# Binder mutations against an HxlR family transcriptional regulator

The target was an HxlR family transcriptional regulator from Micrococcaceae.

Target sequence: MTQSPQLSFDTSVDGCPSRSVLRHATDRWTPHIVPVLANGPLRFTQLKKSVAGISSKVLTETLRSLQRDGLVSRHVDAAQMPVRVDYELTDLGRTLILPLGALRTWAETYAGDVLASRERFDTAHDSV

Starting binder sequence: SRREEAREYWRKLSSIFLEYIRNRGDAIRFVFDEFLELYSYMQYYATTGDAESLLEFVEDLLDAMKDDDDEFPEFLKEMYNLVKEFVNN

Predicted complex (target, then binder):
């Protein structure tokens, strides 16, 4: 008996599970959380302060989703008091650093061009 | 005594936390993780008398949460004021 570790995945196929994996990896906040964790474990409050505009509820929900996908681990160190809770990228989660970093760099580099195009489009389509 | 004062402040802090939980039932999940840390700082304070560590933790939490829902920052401000009162006592 051979063990087939998994099916072939293709995000261009409707209903493929890899679509939800891609959606979670490119969620609104994940591209901001992953780079912040790239340099090591952080506490919740450090994450919250480093990701401008995120609410505590959304950060908690996002971290739980990342944990569920095996991208982030939550560490509770109860050997000392006070107890410390840290979040850290797993080995799987670290595979996202470069692709999300590249996407963030593209957005930062080309935002001006994109905004200029939006202005031209909006001007052309808002004229009576 | 200082230990008796610490126990009285701890009871009051615990009461404020329990009231917050009661009022926030469905939203408690995200608060529970942070409250484990908060509670552990309260226990550390009750055992060692180190109010500075507790005060710094609550200040950091309040600063991180300042733009959240109206009741959460108010709850933390109340807790902060009680800890600060004890430290300055």

All structures and effects described here came from computer prediction, and none was confirmed by experiment.

## Trial 1: E37F and D60R

E37, on binder helix 2, lay against target V85 and hydrogen-bonded to its backbone. D60, on helix 3, formed a hydrogen bond with target T45 and a salt bridge with K49. Replacing both was predicted to impair binding severely, so the starting design remained the parent sequence. The variant had no reliable placement on the target. Phenylalanine cannot supply the side-chain hydrogen bond, and arginine may have repelled K49.

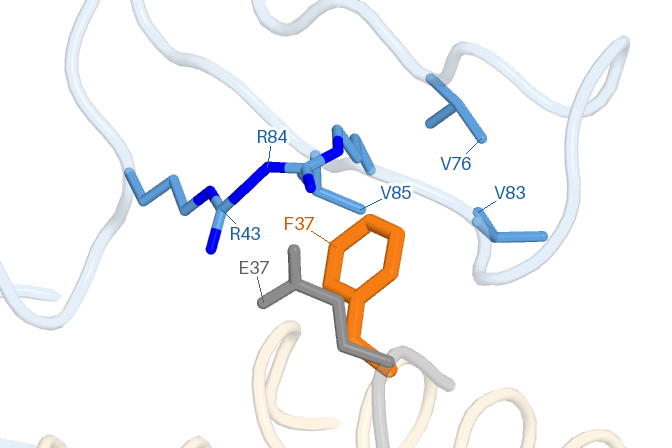
E37F, overlaid on the parent's pose near target R43 and V85, with the old side chain gray, the new one orange and target residues blue. The close-ups each come from a single predicted structure, whose polar contacts are dashed; a bond that most other predictions lack is treated as absent in the text.

## Trial 2: S40Y, D60W and D68H

Binder S40 sat against target P82 and V83, hydrogen-bonding to the V83 backbone. D60 engaged T45 and K49, while the binder loop residue D68 paired with K48 and hydrogen-bonded to S56. The modelled interaction became much weaker, and its geometry was uncertain. Larger rings in place of three small polar groups probably sacrificed both fit and charge pairing.

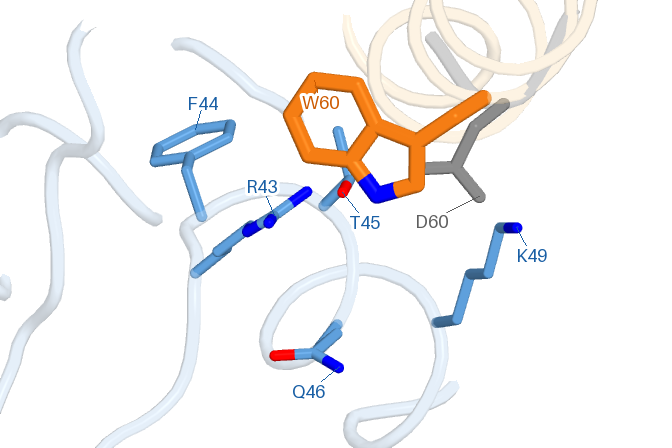
D60W, overlaid on the parent's pose beside target R43, T45 and K49.

## Trial 3: E34K, E37K, Y41N and D68N

In the binder, E34 touched target F44, E37 bonded to V85, Y41 rested on P82 and D68 paired with K48. Predicted binding fell sharply, with no dependable pose. The mutations removed three negative charges and added two positive ones, a plausible mismatch for a surface rich in lysine and arginine.

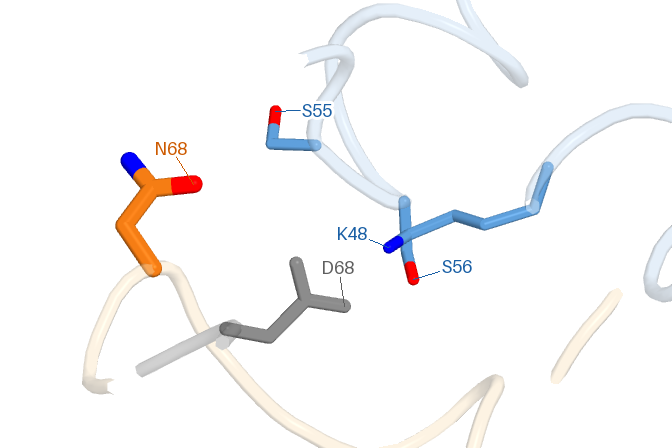
D68N, overlaid on the parent's pose near target K48 and S56.

## Trial 4: S40I, Y41L, Q43Y and Y44I

All four binder positions contacted the target's M81–V83 loop: S40 at P82 and V83, Y41 at P82, Q43 at M81, and Y44 at M81 and P82. This set was predicted to impair binding greatly, and the complex could not be modelled with confidence. Although the loop is nonpolar, aliphatic side chains may have been poor substitutes for the serine hydroxyl and two flat rings.

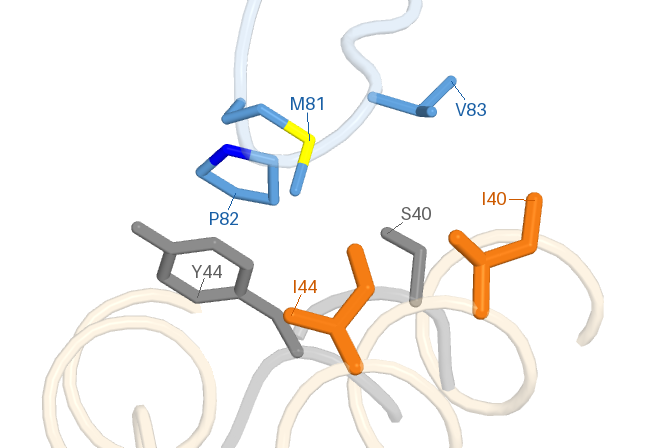
S40I and Y44I beside target M81, P82 and V83.

## Trial 5: F30M, L36F and A64G

Binder F30 lay across target S56, K57 and T60, and L36 only grazed R74. A64 nestled among T45, K48 and K49, with its backbone hydrogen-bonded to K48. The result was a far weaker modelled interaction with no settled arrangement. Losing the ring at 30 could have reduced packing, while glycine could have loosened helix 3.

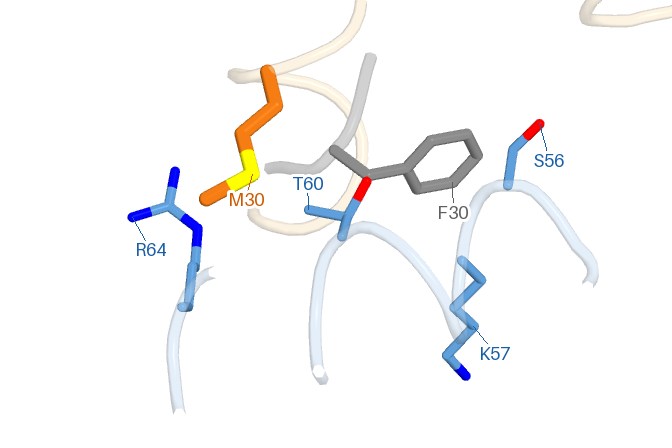
F30M, overlaid on the parent's pose near target S56, K57 and T60.

## Trial 6: S40K, D60Q and D63E

Binder S40 bonded to the target's V83 backbone, and both D60 and D63 formed salt bridges with K49. Together the mutations were predicted to impair binding heavily. No trustworthy pose emerged. D63E conserved charge, but glutamine neutralized position 60, and lysine may have been too long for the serine's place.

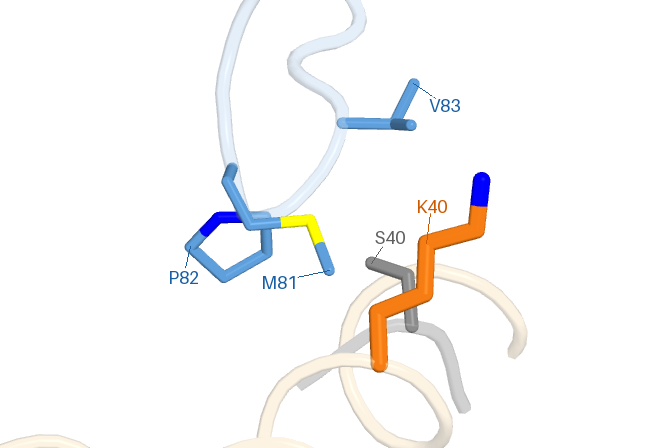
S40K next to target M81, P82 and V83.

## Trial 7: F30A, D33S, E37R and L61M

Binder F30 covered target S56, K57 and T60, D33 paired with R74, E37 bonded to V85, and L61 touched T45. The modelled interaction weakened drastically, leaving the binder's position unclear. Likely costs included the lost ring, the lost salt bridge and an arginine introduced near target R43 and R84.

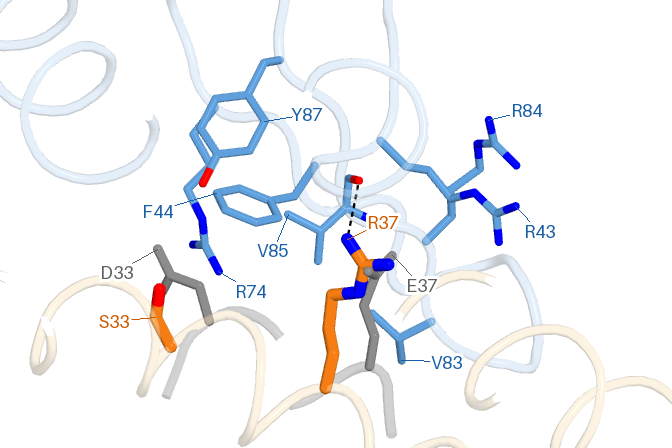
E37R and D33S with target R43, R74, R84 and V85.

## Trial 8: R29F, D33E and E37S

Binder R29 only brushed target R64, D33 formed a salt bridge with R74, and E37 hydrogen-bonded to the V85 backbone. The combination was predicted to impair binding, and the parent sequence was kept.

F29 now lay against target T60 and R64, and E33 retained R74 while adding a hydrogen bond to Y87. S37, however, made only glancing contact with V83 and V85, and neighboring contacts shifted. Serine was probably too short to reach the strand's backbone, a loss that may have outweighed the gains.

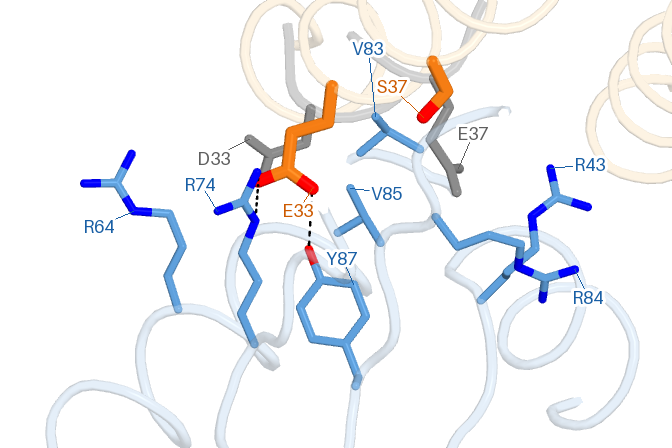
D33E and E37S among target R74, V83, V85 and Y87.

## Trial 9: S40F and Y44R

Binder S40 contacted target P82 and V83, and Y44 lay over M81 and P82. A large loss of predicted binding followed, without a credible pose. Phenylalanine may have crowded the loop while removing the hydrogen bond, and arginine offered a charged, flexible chain where a ring had met nonpolar residues.

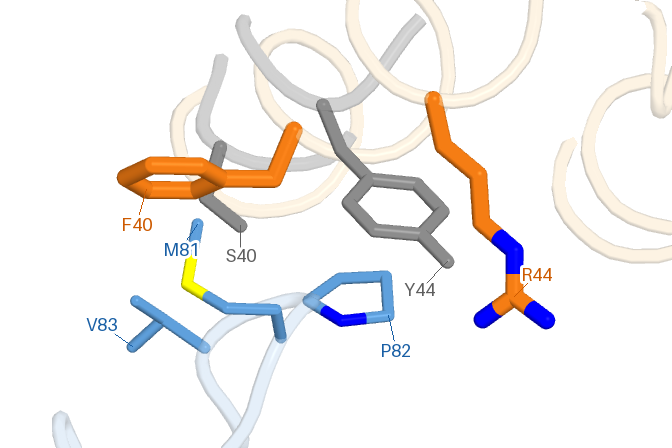
S40F and Y44R at target M81, P82 and V83.

## Trial 10: D33Q, Y41S, L61F and A64I

Binder D33 paired with target R74, Y41 touched P82, L61 touched T45, and A64 fitted against T45, K48 and K49. The modelled interaction was much weaker and poorly defined. Any of several changes could have been responsible: the lost charge, the lost ring or the extra bulk on helix 3.

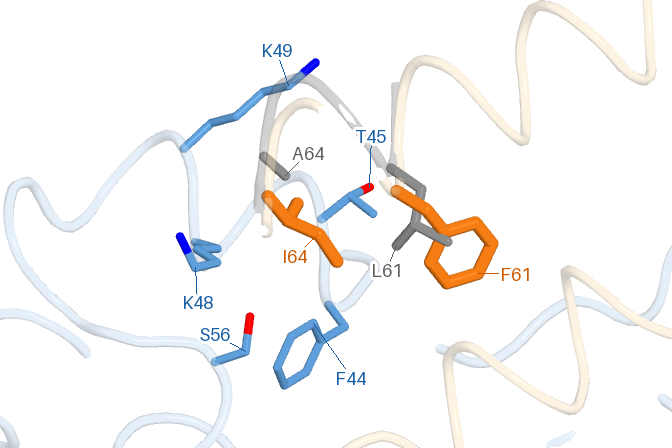
A64I and L61F near target F44, T45, K48 and K49.

## Trial 11: F30L, E34H, L61I and A64N

On binder helix 2, F30 contacted target S56, K57 and T60, and E34 contacted F44. On helix 3, L61 and A64 shared T45, with A64 also meeting K48 and K49. These mutations were predicted to impair binding markedly. With no reliable pose, reduced packing at 30 and crowding at 64 were only possible explanations.

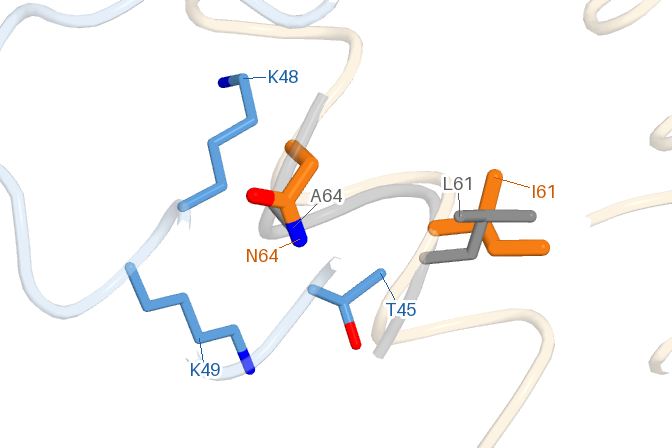
A64N and L61I alongside target T45, K48 and K49.

## Trial 12: F30I, E34A and A64V

Binder F30 rested on target S56, K57 and T60, E34 on F44, and A64 on T45, K48 and K49. The modelled interaction got weaker, and the binder's placement was doubtful. Isoleucine and valine branch close to the backbone, which may have suited neither the helices nor their packing against the target.

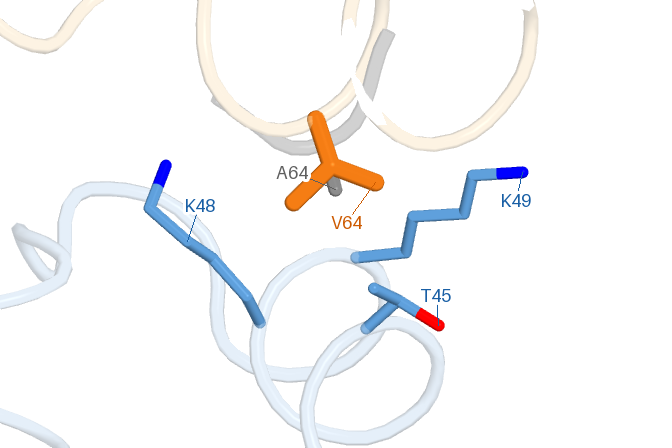
A64V beside target T45, K48 and K49.

## Trial 13: L61I and A64N

This trial repeated the helix 3 mutations of trial 11, where binder L61 met target T45 and A64 met T45, K48 and K49. The pair was predicted to impair binding, again without a firm pose. Asparagine may have been too large for the alanine's site. The loss was smaller than in trial 11, suggesting that F30L, E34H or both had added harm there.

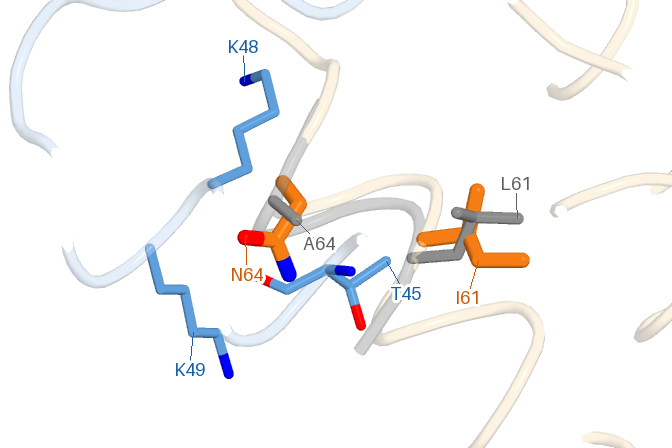
A64N and L61I with target T45, K48 and K49.

## Trial 14: D33F and D63H

Binder D33 and D63 formed salt bridges with target R74 and K49, respectively. Predicted binding dropped steeply, and no convincing complex formed. The simplest explanation was that two largely uncharged rings could not replace the ion pairs.

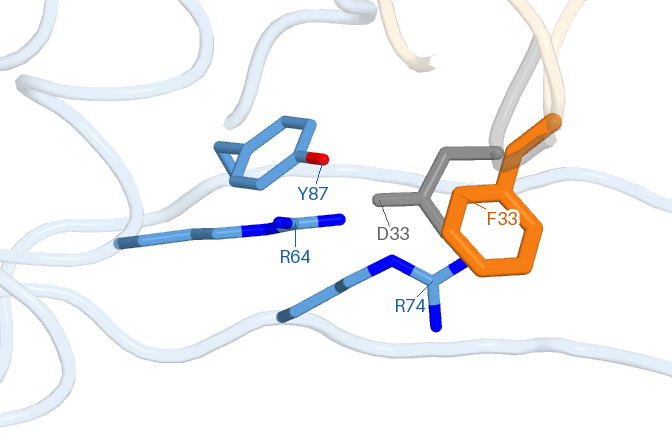
D33F near target R64, R74 and Y87.

## Trial 15: V31L and D60E

Binder V31 had no consistent target contact, while D60 hydrogen-bonded to T45 and paired with K49. The two mutations were predicted to improve binding, and the variant became the parent sequence.

E60 kept the hydrogen bond, packed against target T45 and formed its salt bridge with R43 instead of K49. L31 just reached S56, while binder D63 and A64 lost packing against K49 and K48. The extra methylene probably let the acid reach R43 while holding T45, although a contribution from V31L could not be excluded.

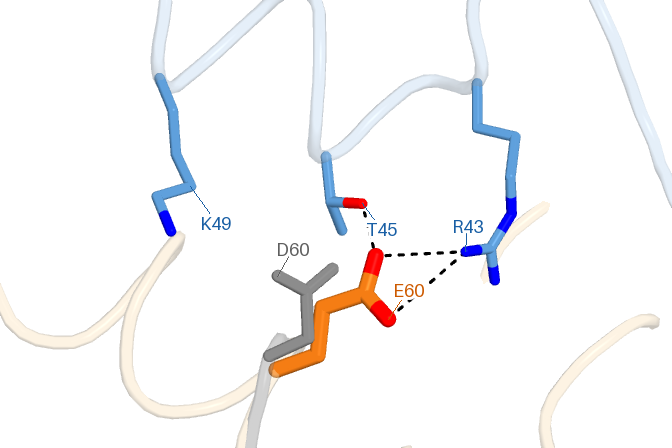
D60E among target R43, T45 and K49.

## Trial 16: F30Y, E34P and L61M

In the new parent sequence, binder F30 touched target K57 and made a backbone hydrogen bond with T60. E34 lay against F44, and L61 made slight contact with T45. The modelled interaction became much stronger, and all three mutations were carried forward.

Y30 kept the hydrogen bond and spread across target S56, K57 and T60. P34 still met F44, and M61 remained marginal. Elsewhere, binder F57 gained contact with R43 and A64 regained K48. Tyrosine's ring and hydroxyl plausibly suited this polar patch, while proline offered F44 a compact nonpolar partner. Proline can also bend a helix and might have adjusted the fit, but no mutation was tested alone.

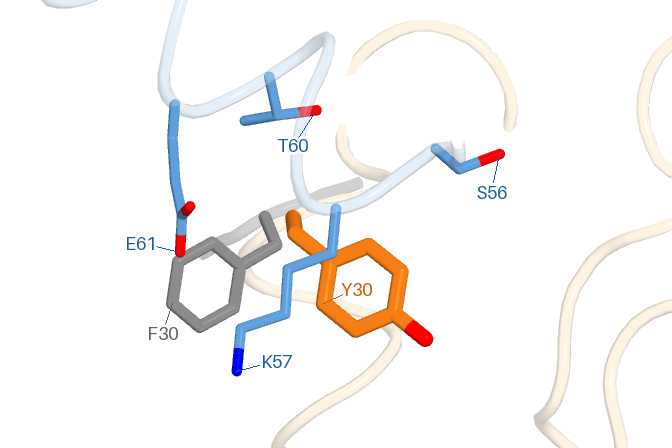
F30Y against target S56, K57 and T60.

## Trial 17: F35M, E56S, F57Y and P73Q

Binder F57 rested on target R43, whereas binder F35, E56 and P73 had no lasting contact with the target. This combination was predicted to improve binding and became the next parent sequence.

Y57 contacted target T45 as well as R43, perhaps because the hydroxyl extended the ring's reach. The other three positions still made no regular contact, so the interface did not explain any part they played.

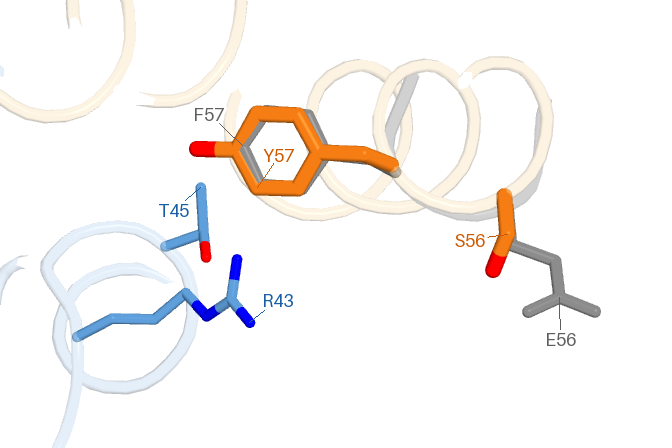
F57Y and E56S with target R43 and T45.

## Trial 18: F32L, D33E and Y41H

Binder F32 skimmed target R74, and Y41 rested on P82. By now D33 paired with R74, packed against V85 and hydrogen-bonded to Y87. The modelled interaction got far weaker, and the mutations were discarded.

E33 kept both polar bonds but packed against target F44, R74 and Y87 instead of V85. H41 still touched P82, L32 lost contact, and binder E37 no longer packed against R43. These modest shifts did not readily explain so large a loss. D33E had also been part of the weaker variant in trial 8, so the longer acid may have fitted poorly, but it was never isolated.

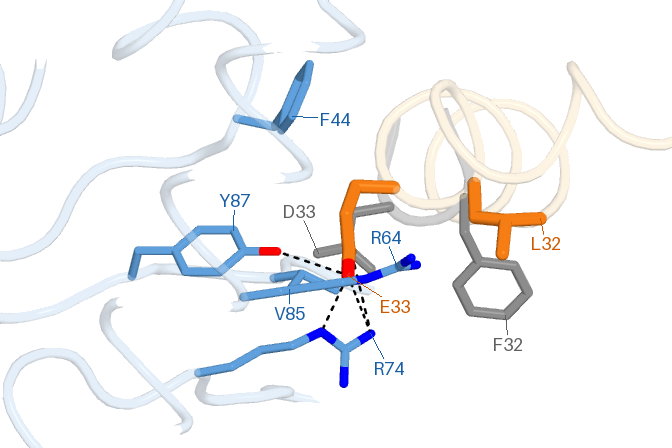
D33E and F32L near target F44, R74, V85 and Y87.

## The resulting design

The best design came from trial 17 and carried F30Y, V31L, E34P, F35M, E56S, F57Y, D60E, L61M and P73Q. Its interface was modelled with confidence, and it was predicted to bind far more strongly than the starting design.

Final binder sequence: SRREEAREYWRKLSSIFLEYIRNRGDAIRYLFDPMLELYSYMQYYATTGDAESLLSYVEEMLDAMKDDDDEFQEFLKEMYNLVKEFVNN

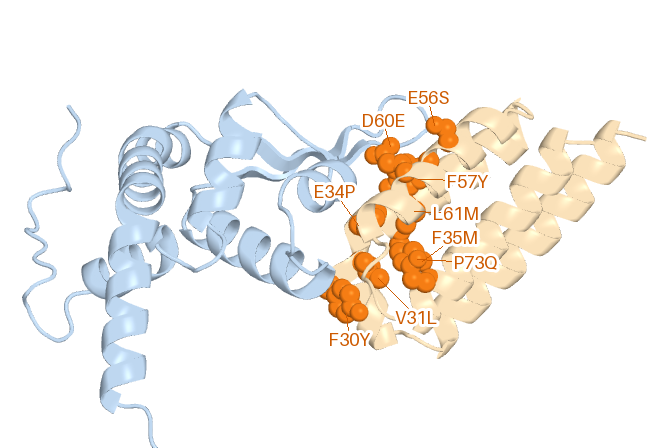
The whole final complex, with the target pale blue, the binder pale orange and side chains that differ from the start shown as orange spheres.

## What the predictions favored

Because mutations always came in groups, these preferences were inferences from patterns. The clearest was for binder acids facing the target's basic residues: D33 at R74, E37 and E60 at R43, D63 at K49, and D68 at K48. Most also made hydrogen bonds, with D33 reaching target Y87, E37 the V85 backbone, E60 T45 and D68 S56. Length appeared to matter too, with aspartate favored at binder position 33 and glutamate at 60.

Binder tyrosines supplied much of the packing: Y30 on target S56, K57 and T60, Y41 and Y44 on the M81–P82 loop segment, and Y57 on R43 and T45. Small residues suited the close approaches, with binder S40 bonding to the target's V83 backbone and A64 lying against T45 and K48. Binder position 34, facing target F44, did not need an acid and accommodated proline.

The predictions argued against neutralizing or reversing the five acids, enlarging binder S40 or A64, or replacing the rings at binder positions 30, 41 and 44 with nonaromatic side chains. They favored keeping these anchors and extending their neighbors' reach, or their own, only where an additional contact lay close by.